Engineer: The target is an AMP-binding enzyme C-terminal domain-containing protein from Actinomyces.

Target sequence: MQWIRRRDSLVKVRGHRISTLEVRFAVEACPEVIGCVIDVVGAEVDAAEMVAYIAVVDGFNDLGSIQSFVSSELPEYMLPDRWVIVDDFPLNSNGKYDLRLLRSF

Starting minibinder: MKAIIIEPKYKEAFKVLGKEDIKIINKAIKEIKELGKNPQTVYIEDKGKTYEFRIYEKEVKNQ

Predicted starting complex, target first:
């Protein structure tokens, strides 16, 4: 079942075509990750920054291992520039992730 | 709401992390959250090269 993946965003970051879905799947492969949003800002000016927003299970303290695992799974150009580990993912009035609030970090 | 932000100076720094380096990063996060030692810069070494991470906590208001 791969038809859903064909509709996920392909973004150009510093000359590379990157699937944010592939980045998200690598992050979600960590069993302690309970939420993941991959955001790319500045893509239209070719100075794009990729940010990974993640939430982890309550009580999980080995945050550095998540970044290390994802780095072992992805080529360097697909790695997020910043990692933002939130206590809880904010939801908008529609029950979806509040990207505006996440971006304020 | 609060978040911990982890920013390497160069992305390849994530690829060189060993298990002891991960413990250093996790310790820095704990010191930020429990002791208020915010922000922190963490340095790791691999094959004679030094890699830098900035780690900090930031708070924003929910609406």
């Amino acid at each position: 079942m791969q038809w859903i993946r064909r509709r996920d965003s392909l973004v150009k970051v510093r000359g590379h075509r990157i699937s944010t879905l592939e980045v998200r799947f690598a992050v979600e492969a960590c069993p302690e990750v309970i939420g993941c949003v991959i955001d790319v800002v500045g893509a239209e000016v070719d100075a794009a920054e990729m940010v990974a927003y993640i939430a982890v299970v309550d009580g999980f303290n080995d945050l550095g291992s998540i970044q290390s695992f994802v780095s072992s799974e992805l080529p360097e150009y697909m790695l997020p520039d910043r990692w933002v580990i939130v206590d809880d993912f904010p939801l908008n009035s529609n029950g979806k992730y509040d990207l505006r609030l996440l971006r304020s970090f | 709401m609060k978040a911990i932000i982890i920013e390497p100076k160069y992305k390849e720094a994530f690829k060189v992390l060993g298990k002891e380096d991960i413990k250093i990063i996790n310790k820095a996060i704990k010191e930020i959250k429990e002791l208020g030692k915010n922000p922190q810069t963490v340095y790791i070494e691999d094959k004679g090269k030094t890699y830098e991470f900035r780690i900090y906590e930031k708070e924003v208001k929910n609406q």

Analyst: Every structure and every effect on binding discussed here is computed, not measured.

Engineer: What does K11R do in the binder's first helix?

Analyst: It is predicted to strengthen binding. Lys11 forms a salt bridge with the target's Asp81 and lies against Leu79. Arginine keeps both contacts, gives up a hydrogen bond to the Leu79 backbone, and also reaches the target's Pro80 and Arg14. Its broad guanidinium group may cover this patch better, despite the like charge of Arg14. K11R enters the working design.

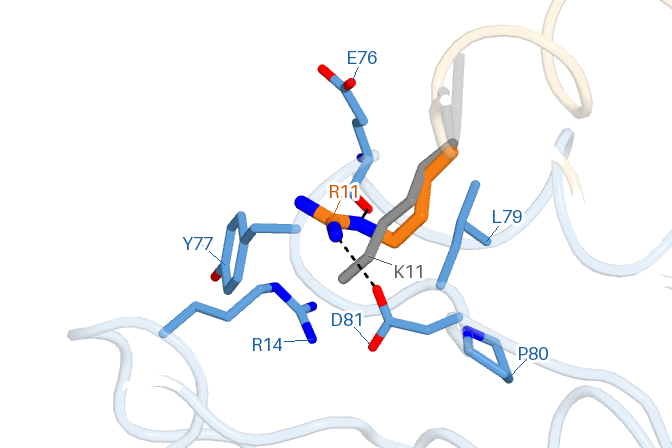
K11R near the target's Arg14, Leu79, Pro80 and Asp81, with the old side chain gray, the new one orange and target residues blue. The close-ups each come from a single predicted structure, whose polar contacts are dashed; the text counts only contacts that most of the models share.

Engineer: How about K15P with K61Y?

Analyst: Predicted binding is reduced. Lys15, in the first helix, hydrogen-bonds to the backbone of the target's Ser71 and Leu74 and rests on Pro75, Glu76 and Leu79. Proline only grazes Leu79 and tends to distort helices. Binder loop position 61 hardly meets the target's Leu101 with either side chain, so proline is the likelier cause, though it is not isolated.

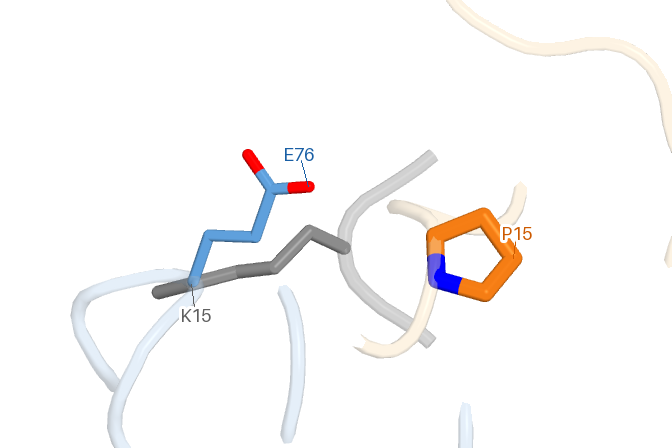
K15P beside the target's Glu76, with the old binder laid onto the new pose.

Engineer: What if R11K restores the lysine, alongside I22D?

Analyst: That gives a large predicted loss. Ile22, in the second helix, sits against the target's Gly64, Ser65 and Ser68. Aspartate gains a hydrogen bond to Ser68 but brings negative charge close to the target's Asp62. Meanwhile, binder Lys11 lacks arginine's salt bridge to Asp81 in this design. Both the repulsion and the missing bridge could contribute.

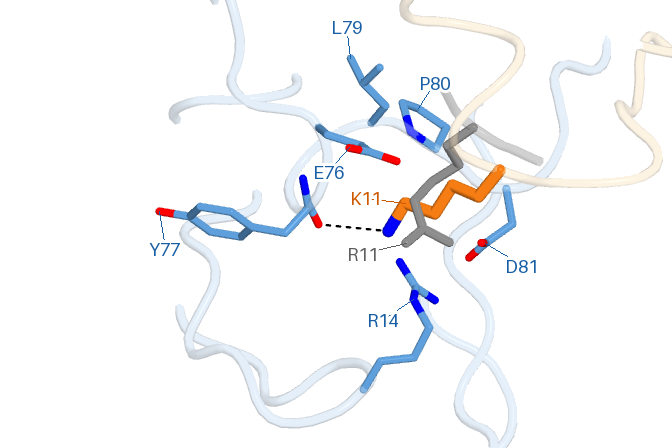
R11K among the target's Arg14, Tyr77, Leu79 and Asp81.

Engineer: And P8E, in the first strand?

Analyst: It is expected to hurt. Proline and glutamate both make only glancing contact with the target's Asp81. An acid near another acid may be unfavorable, or proline's rigidity may be useful, but the local contacts do not settle it.

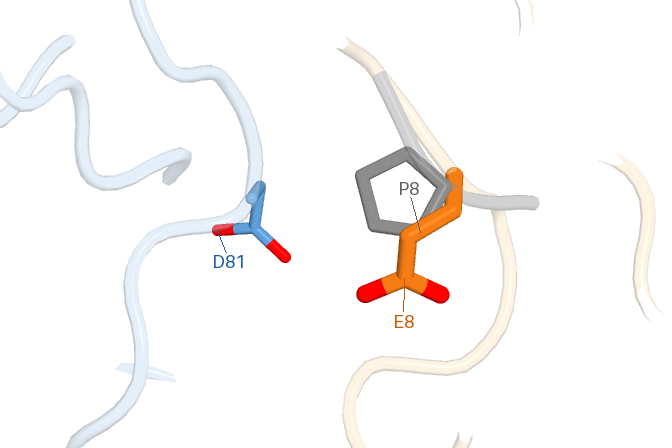
P8E and the target's Asp81.

Engineer: What happens with K15M?

Analyst: It is expected to reduce affinity. Methionine still lies against the target's Glu76 and Leu79, but its side chain cannot donate lysine's hydrogen bonds to the backbone of Ser71 and Leu74. Since methionine suits helices well, this suggests that the charged tip of Lys15 matters.

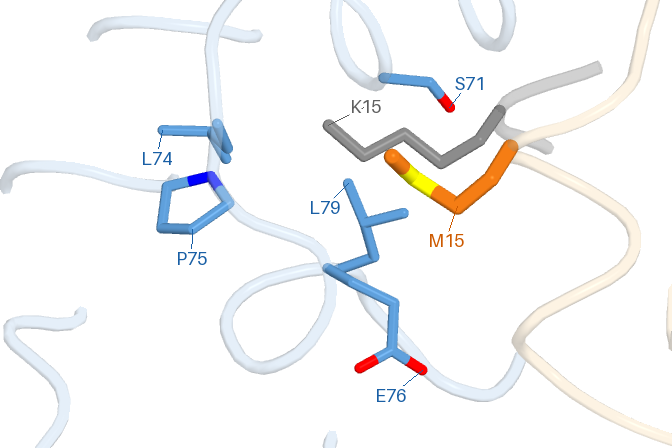
K15M with the target's Ser71, Leu74, Pro75, Glu76 and Leu79.

Engineer: Suppose Y10E and E12R come together.

Analyst: The pair is expected to enhance affinity. Glu12, in the first helix, sits near the target's Glu76, acid against acid. Arginine turns that repulsion into a salt bridge and close contact. Binder loop position 10 has no lasting target contact before or after. The charge reversal at 12 is the natural explanation, although neither substitution appears alone. Both join K11R in the working design.

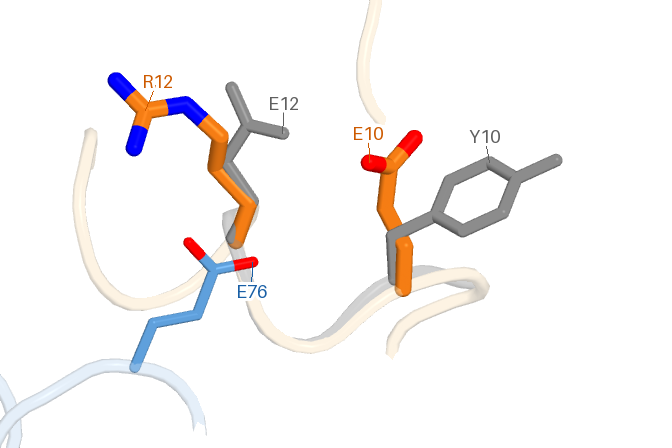
E12R and Y10E, shown with the target's Glu76.

Engineer: What does R11H do from there?

Analyst: It is predicted to weaken binding greatly. Histidine still touches the target's Arg14 and Asp81, but loses the Asp81 salt bridge, the contacts with Leu79 and Pro80, and a hydrogen bond to the Glu76 backbone. Being shorter and mostly neutral, it apparently cannot replace arginine in this setting.

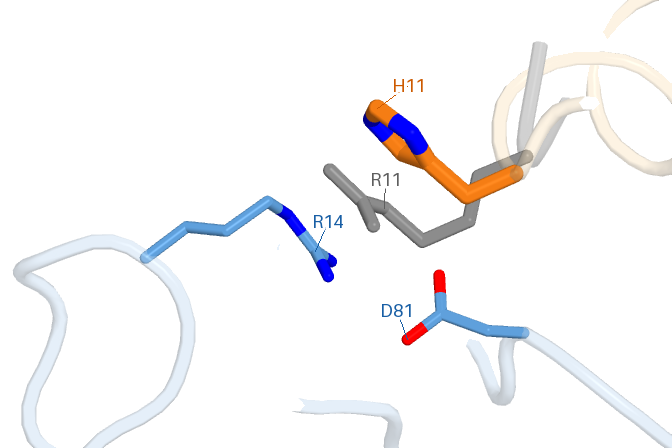
R11H near the target's Arg14 and Asp81, with the old binder laid onto the new pose.

Engineer: How does P8E fare when paired with I29L?

Analyst: The result is a predicted loss. Position 29, in the second helix, contacts the target's Leu63 with either side chain, and position 8 still only brushes the target's Asp81. P8E was unfavorable alone in the earlier working design, so this says little about leucine itself.

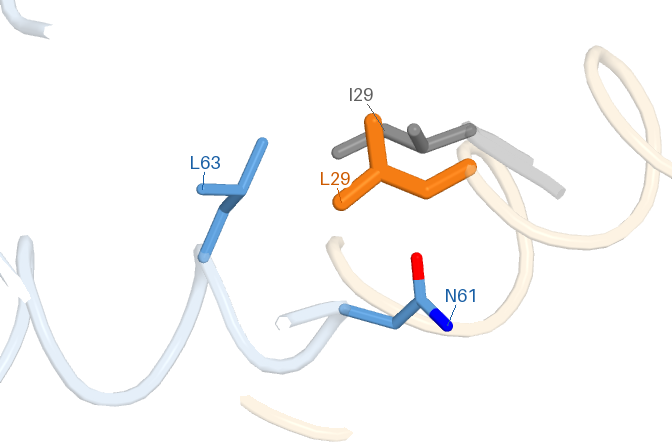
I29L beside the target's Asn61 and Leu63.

Engineer: What about K58G, in the third strand?

Analyst: Predicted binding is sharply reduced. Lys58 hydrogen-bonds to the backbone of the target's Ser104 and lies against Phe105. Glycine loses the bond and nearly all of that contact, and its flexibility may also loosen the strand.

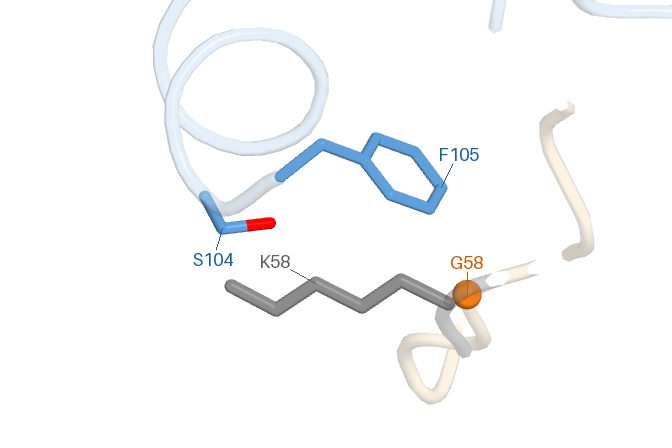
K58G with the target's Ser104 and Phe105.

Engineer: And K15P combined with K27E?

Analyst: That is expected to hurt badly. Pro15 holds none of lysine's contacts with the target's Ser71, Leu74, Glu76 and Leu79. Position 27, in the second helix, makes no stable target contact as lysine or glutamate. The result fits the earlier losses at position 15, though an indirect effect of K27E remains possible.

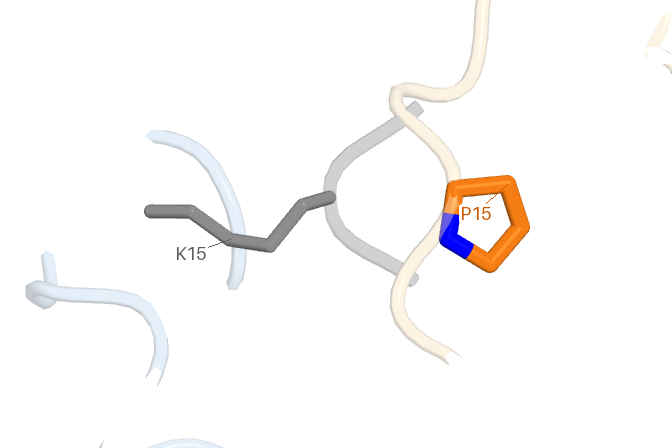
K15P, with the old binder laid onto the new pose.

Engineer: What comes of V60W?

Analyst: A large predicted loss. Val60, in the third strand, nestles against the target's Leu101, Ser104 and Phe105. With tryptophan the binder cannot be placed reliably, so its new contacts are unknown. The indole ring may simply be too bulky for the space.

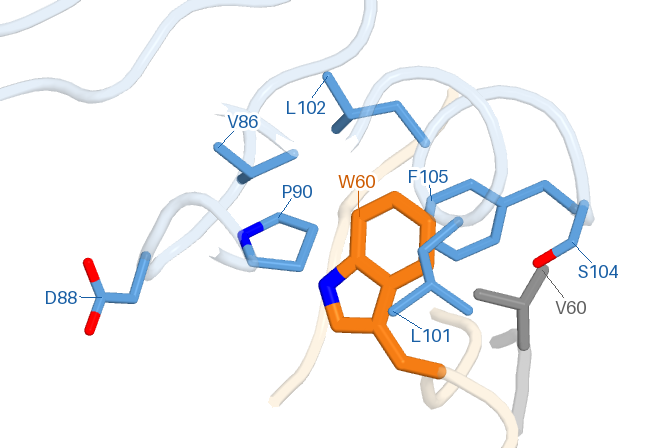
V60W with target residues including Pro90, Leu101, Ser104 and Phe105.

Engineer: How does a design with R11H and I22L compare?

Analyst: Predicted binding is improved. His11 again touches only the target's Arg14 and Asp81. Leu22 keeps isoleucine's contact with the target's Gly64 but trades Ser65 and Ser68 for Gln67. Elsewhere, binder Lys2 gains backbone hydrogen bonds to the target's Asp87, and binder Ile5 reaches Phe105.

R11H alone was strongly unfavorable in the same working design, so I22L makes the difference here. Leucine branches farther from the backbone and favors helices, which may let the binder settle differently. Whether it would do as well with Arg11 is unknown. Both substitutions are carried into the working design.

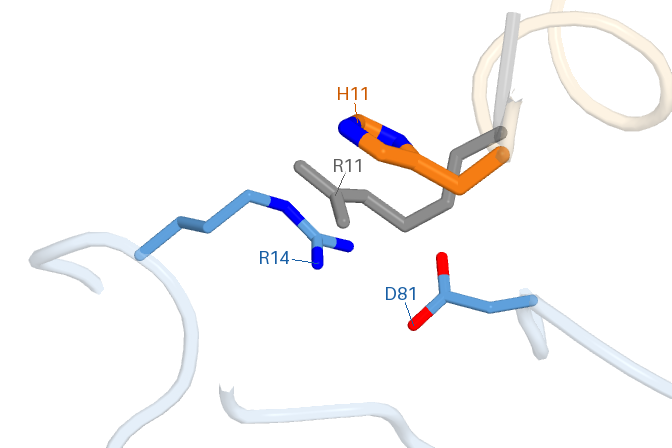
R11H beside the target's Arg14 and Asp81, with the old binder laid onto the new pose.

Engineer: What do F14Y and K27N do together?

Analyst: They are expected to reduce affinity substantially. Phe14, in the first helix, contacts the target's Leu63, Gln67, Asp81 and Trp83, and its backbone hydrogen-bonds to Gln67. Tyrosine retains only the packing with Gln67 and Trp83. Its hydroxyl may fit poorly in this partly hydrophobic site. Binder position 27 still has no lasting target contact, but its share cannot be separated.

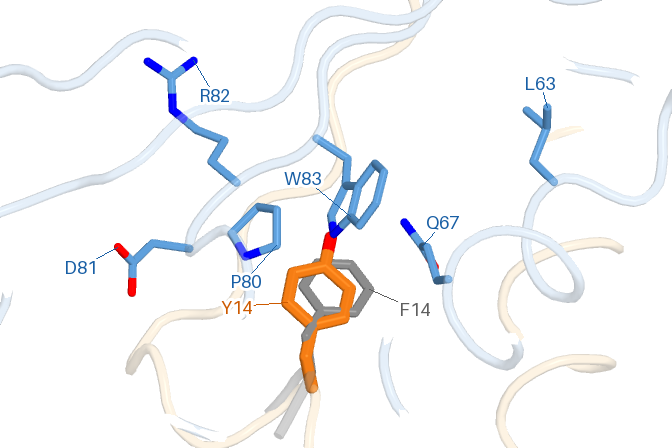
F14Y among the target's Leu63, Gln67, Asp81 and Trp83.

Engineer: And K2H, in the first strand?

Analyst: It is predicted to weaken binding markedly. Histidine keeps the same backbone hydrogen bonds to the target's Asp87, so the local contacts do not explain the result. Some contacts disappear elsewhere, including binder Met1 with target Val86 and binder His11 with target Arg14.

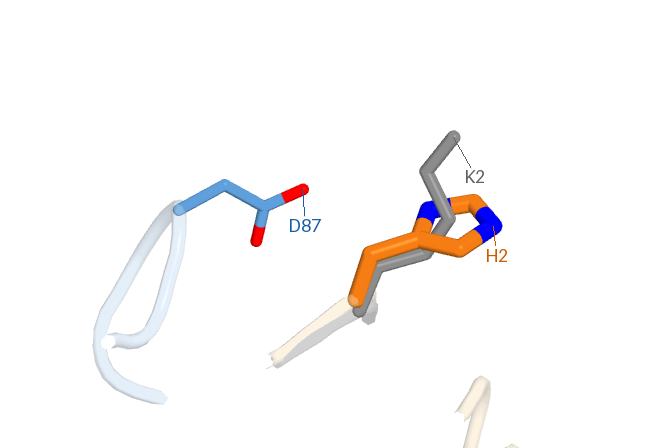
K2H next to the target's Asp87.

Engineer: What is the effect of I6F?

Analyst: Predicted binding is essentially unchanged. Both residues pair with the backbone of the target's Trp83 and contact Leu63, Trp83 and Ile85. Phenylalanine also reaches Gly64 and Gln67, but along the same binder strand Lys2 loses its bonds to the target's Asp87 and Ala3 leaves Val86. The gains and losses may cancel. The working design keeps Ile6.

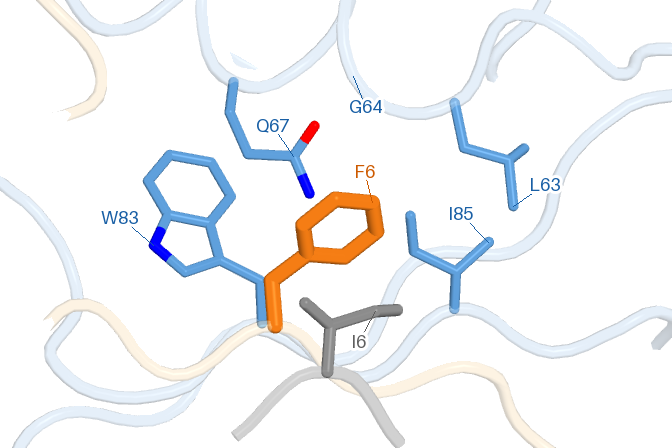
I6F with the target's Leu63, Gly64, Gln67, Trp83 and Ile85.

Engineer: How about M1Q plus I6A?

Analyst: These bring a large predicted loss, with no dependable placement of the binder. Met1 normally lies among the target's Val86, Pro90, Leu101 and Phe105, while Ile6 covers Leu63, Trp83 and Ile85. Polar glutamine and small alanine would plausibly remove hydrophobic support at both places along the first strand, though either could dominate.

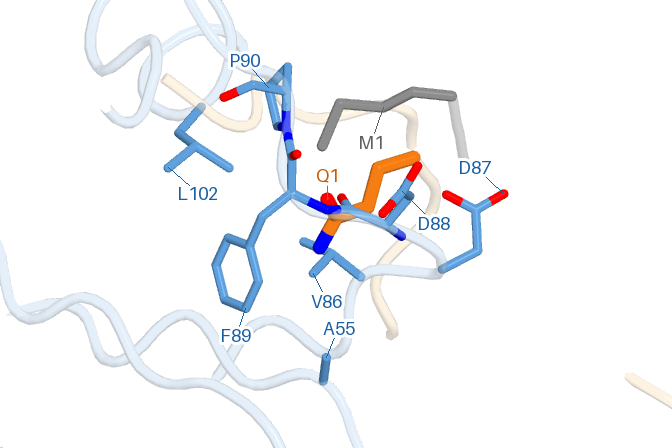
M1Q near the target's Val86, Phe89, Pro90 and Leu102, with the variant laid onto the earlier design's pose.

Engineer: What does I29V do?

Analyst: It is expected to hurt considerably. In the working design, Ile29 now touches the target's Asn61 and Ile85. Valine, one carbon smaller, touches Leu63 instead, and binder Ile5 loses the target's Arg82 and Phe105. Isoleucine's reach and shape may help seat the second helix and first strand together.

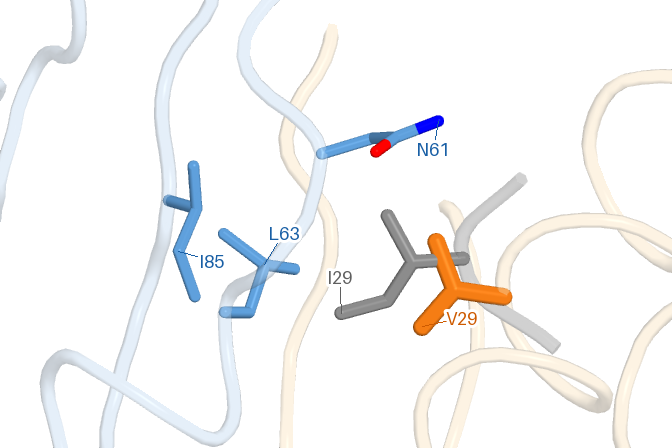
I29V among the target's Asn61, Leu63 and Ile85.

Engineer: And K15L with K58I?

Analyst: Predicted binding is greatly reduced, and the pose is too uncertain to assign new contacts. In the working design, Lys15 forms a salt bridge with the target's Asp81 and bonds to the Leu79 backbone, while Lys58 bonds to the backbone of the target's Ser104. Hydrocarbon side chains can do none of this. Earlier single substitutions suggest that both positions could contribute.

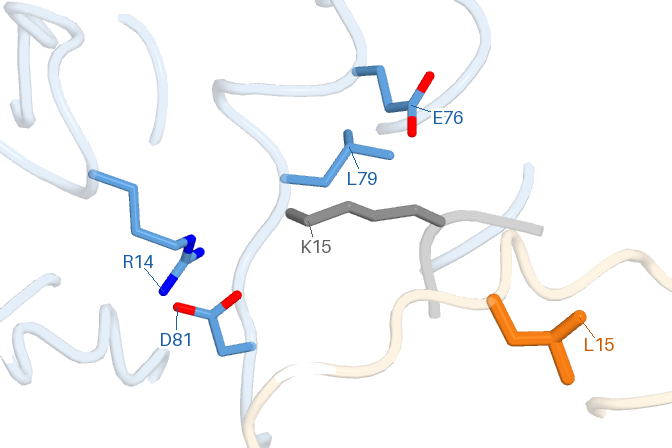
K15L near the target's Arg14, Glu76, Leu79 and Asp81, with the variant laid onto the earlier design's pose.

Engineer: Which design comes out best overall?

Analyst: The one carrying Y10E, K11H, E12R and I22L relative to the start, which is predicted to bind far more strongly than the starting minibinder.

Final sequence: MKAIIIEPKEHRAFKVLGKEDLKIINKAIKEIKELGKNPQTVYIEDKGKTYEFRIYEKEVKNQ

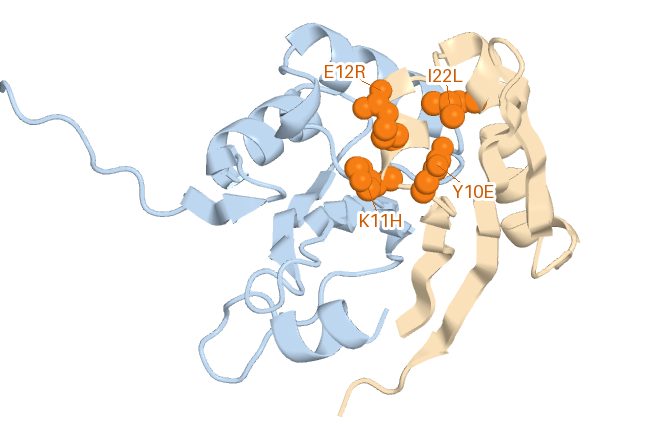
The whole final complex, with the target pale blue, the binder pale orange and side chains that differ from the start as orange spheres.

Engineer: So what does this target want from a binder?

Analyst: The predictions favor a strand whose backbone at binder positions 2, 4 and 6 pairs with the target's Asp87, Ile85 and Trp83. Hydrophobic side chains support it: Met1 and a compact Val60 by the target's Leu101 and Phe105, and isoleucine or phenylalanine at 6 by Leu63 and Trp83. In the binder's helices they favor Phe14, Ile29 and, at least alongside His11, Leu22.

Around that core, they favor lysines at 15 and 58 that donate hydrogen bonds to the target's backbone, and Arg12, introduced with Glu10, opposite the target's Glu76. Position 11 depends on context: arginine is preferred with Ile22, yet histidine serves in the best design.

They argue against stripping those lysines of their charged tips, shortening Ile29, putting tryptophan at 60, or reducing the hydrophobic contact at 1 and 6 together. Acids near the target's Asp62 and Asp81 also look unfavorable. Lys2 and Pro8 are best retained, even though their contacts do not reveal why.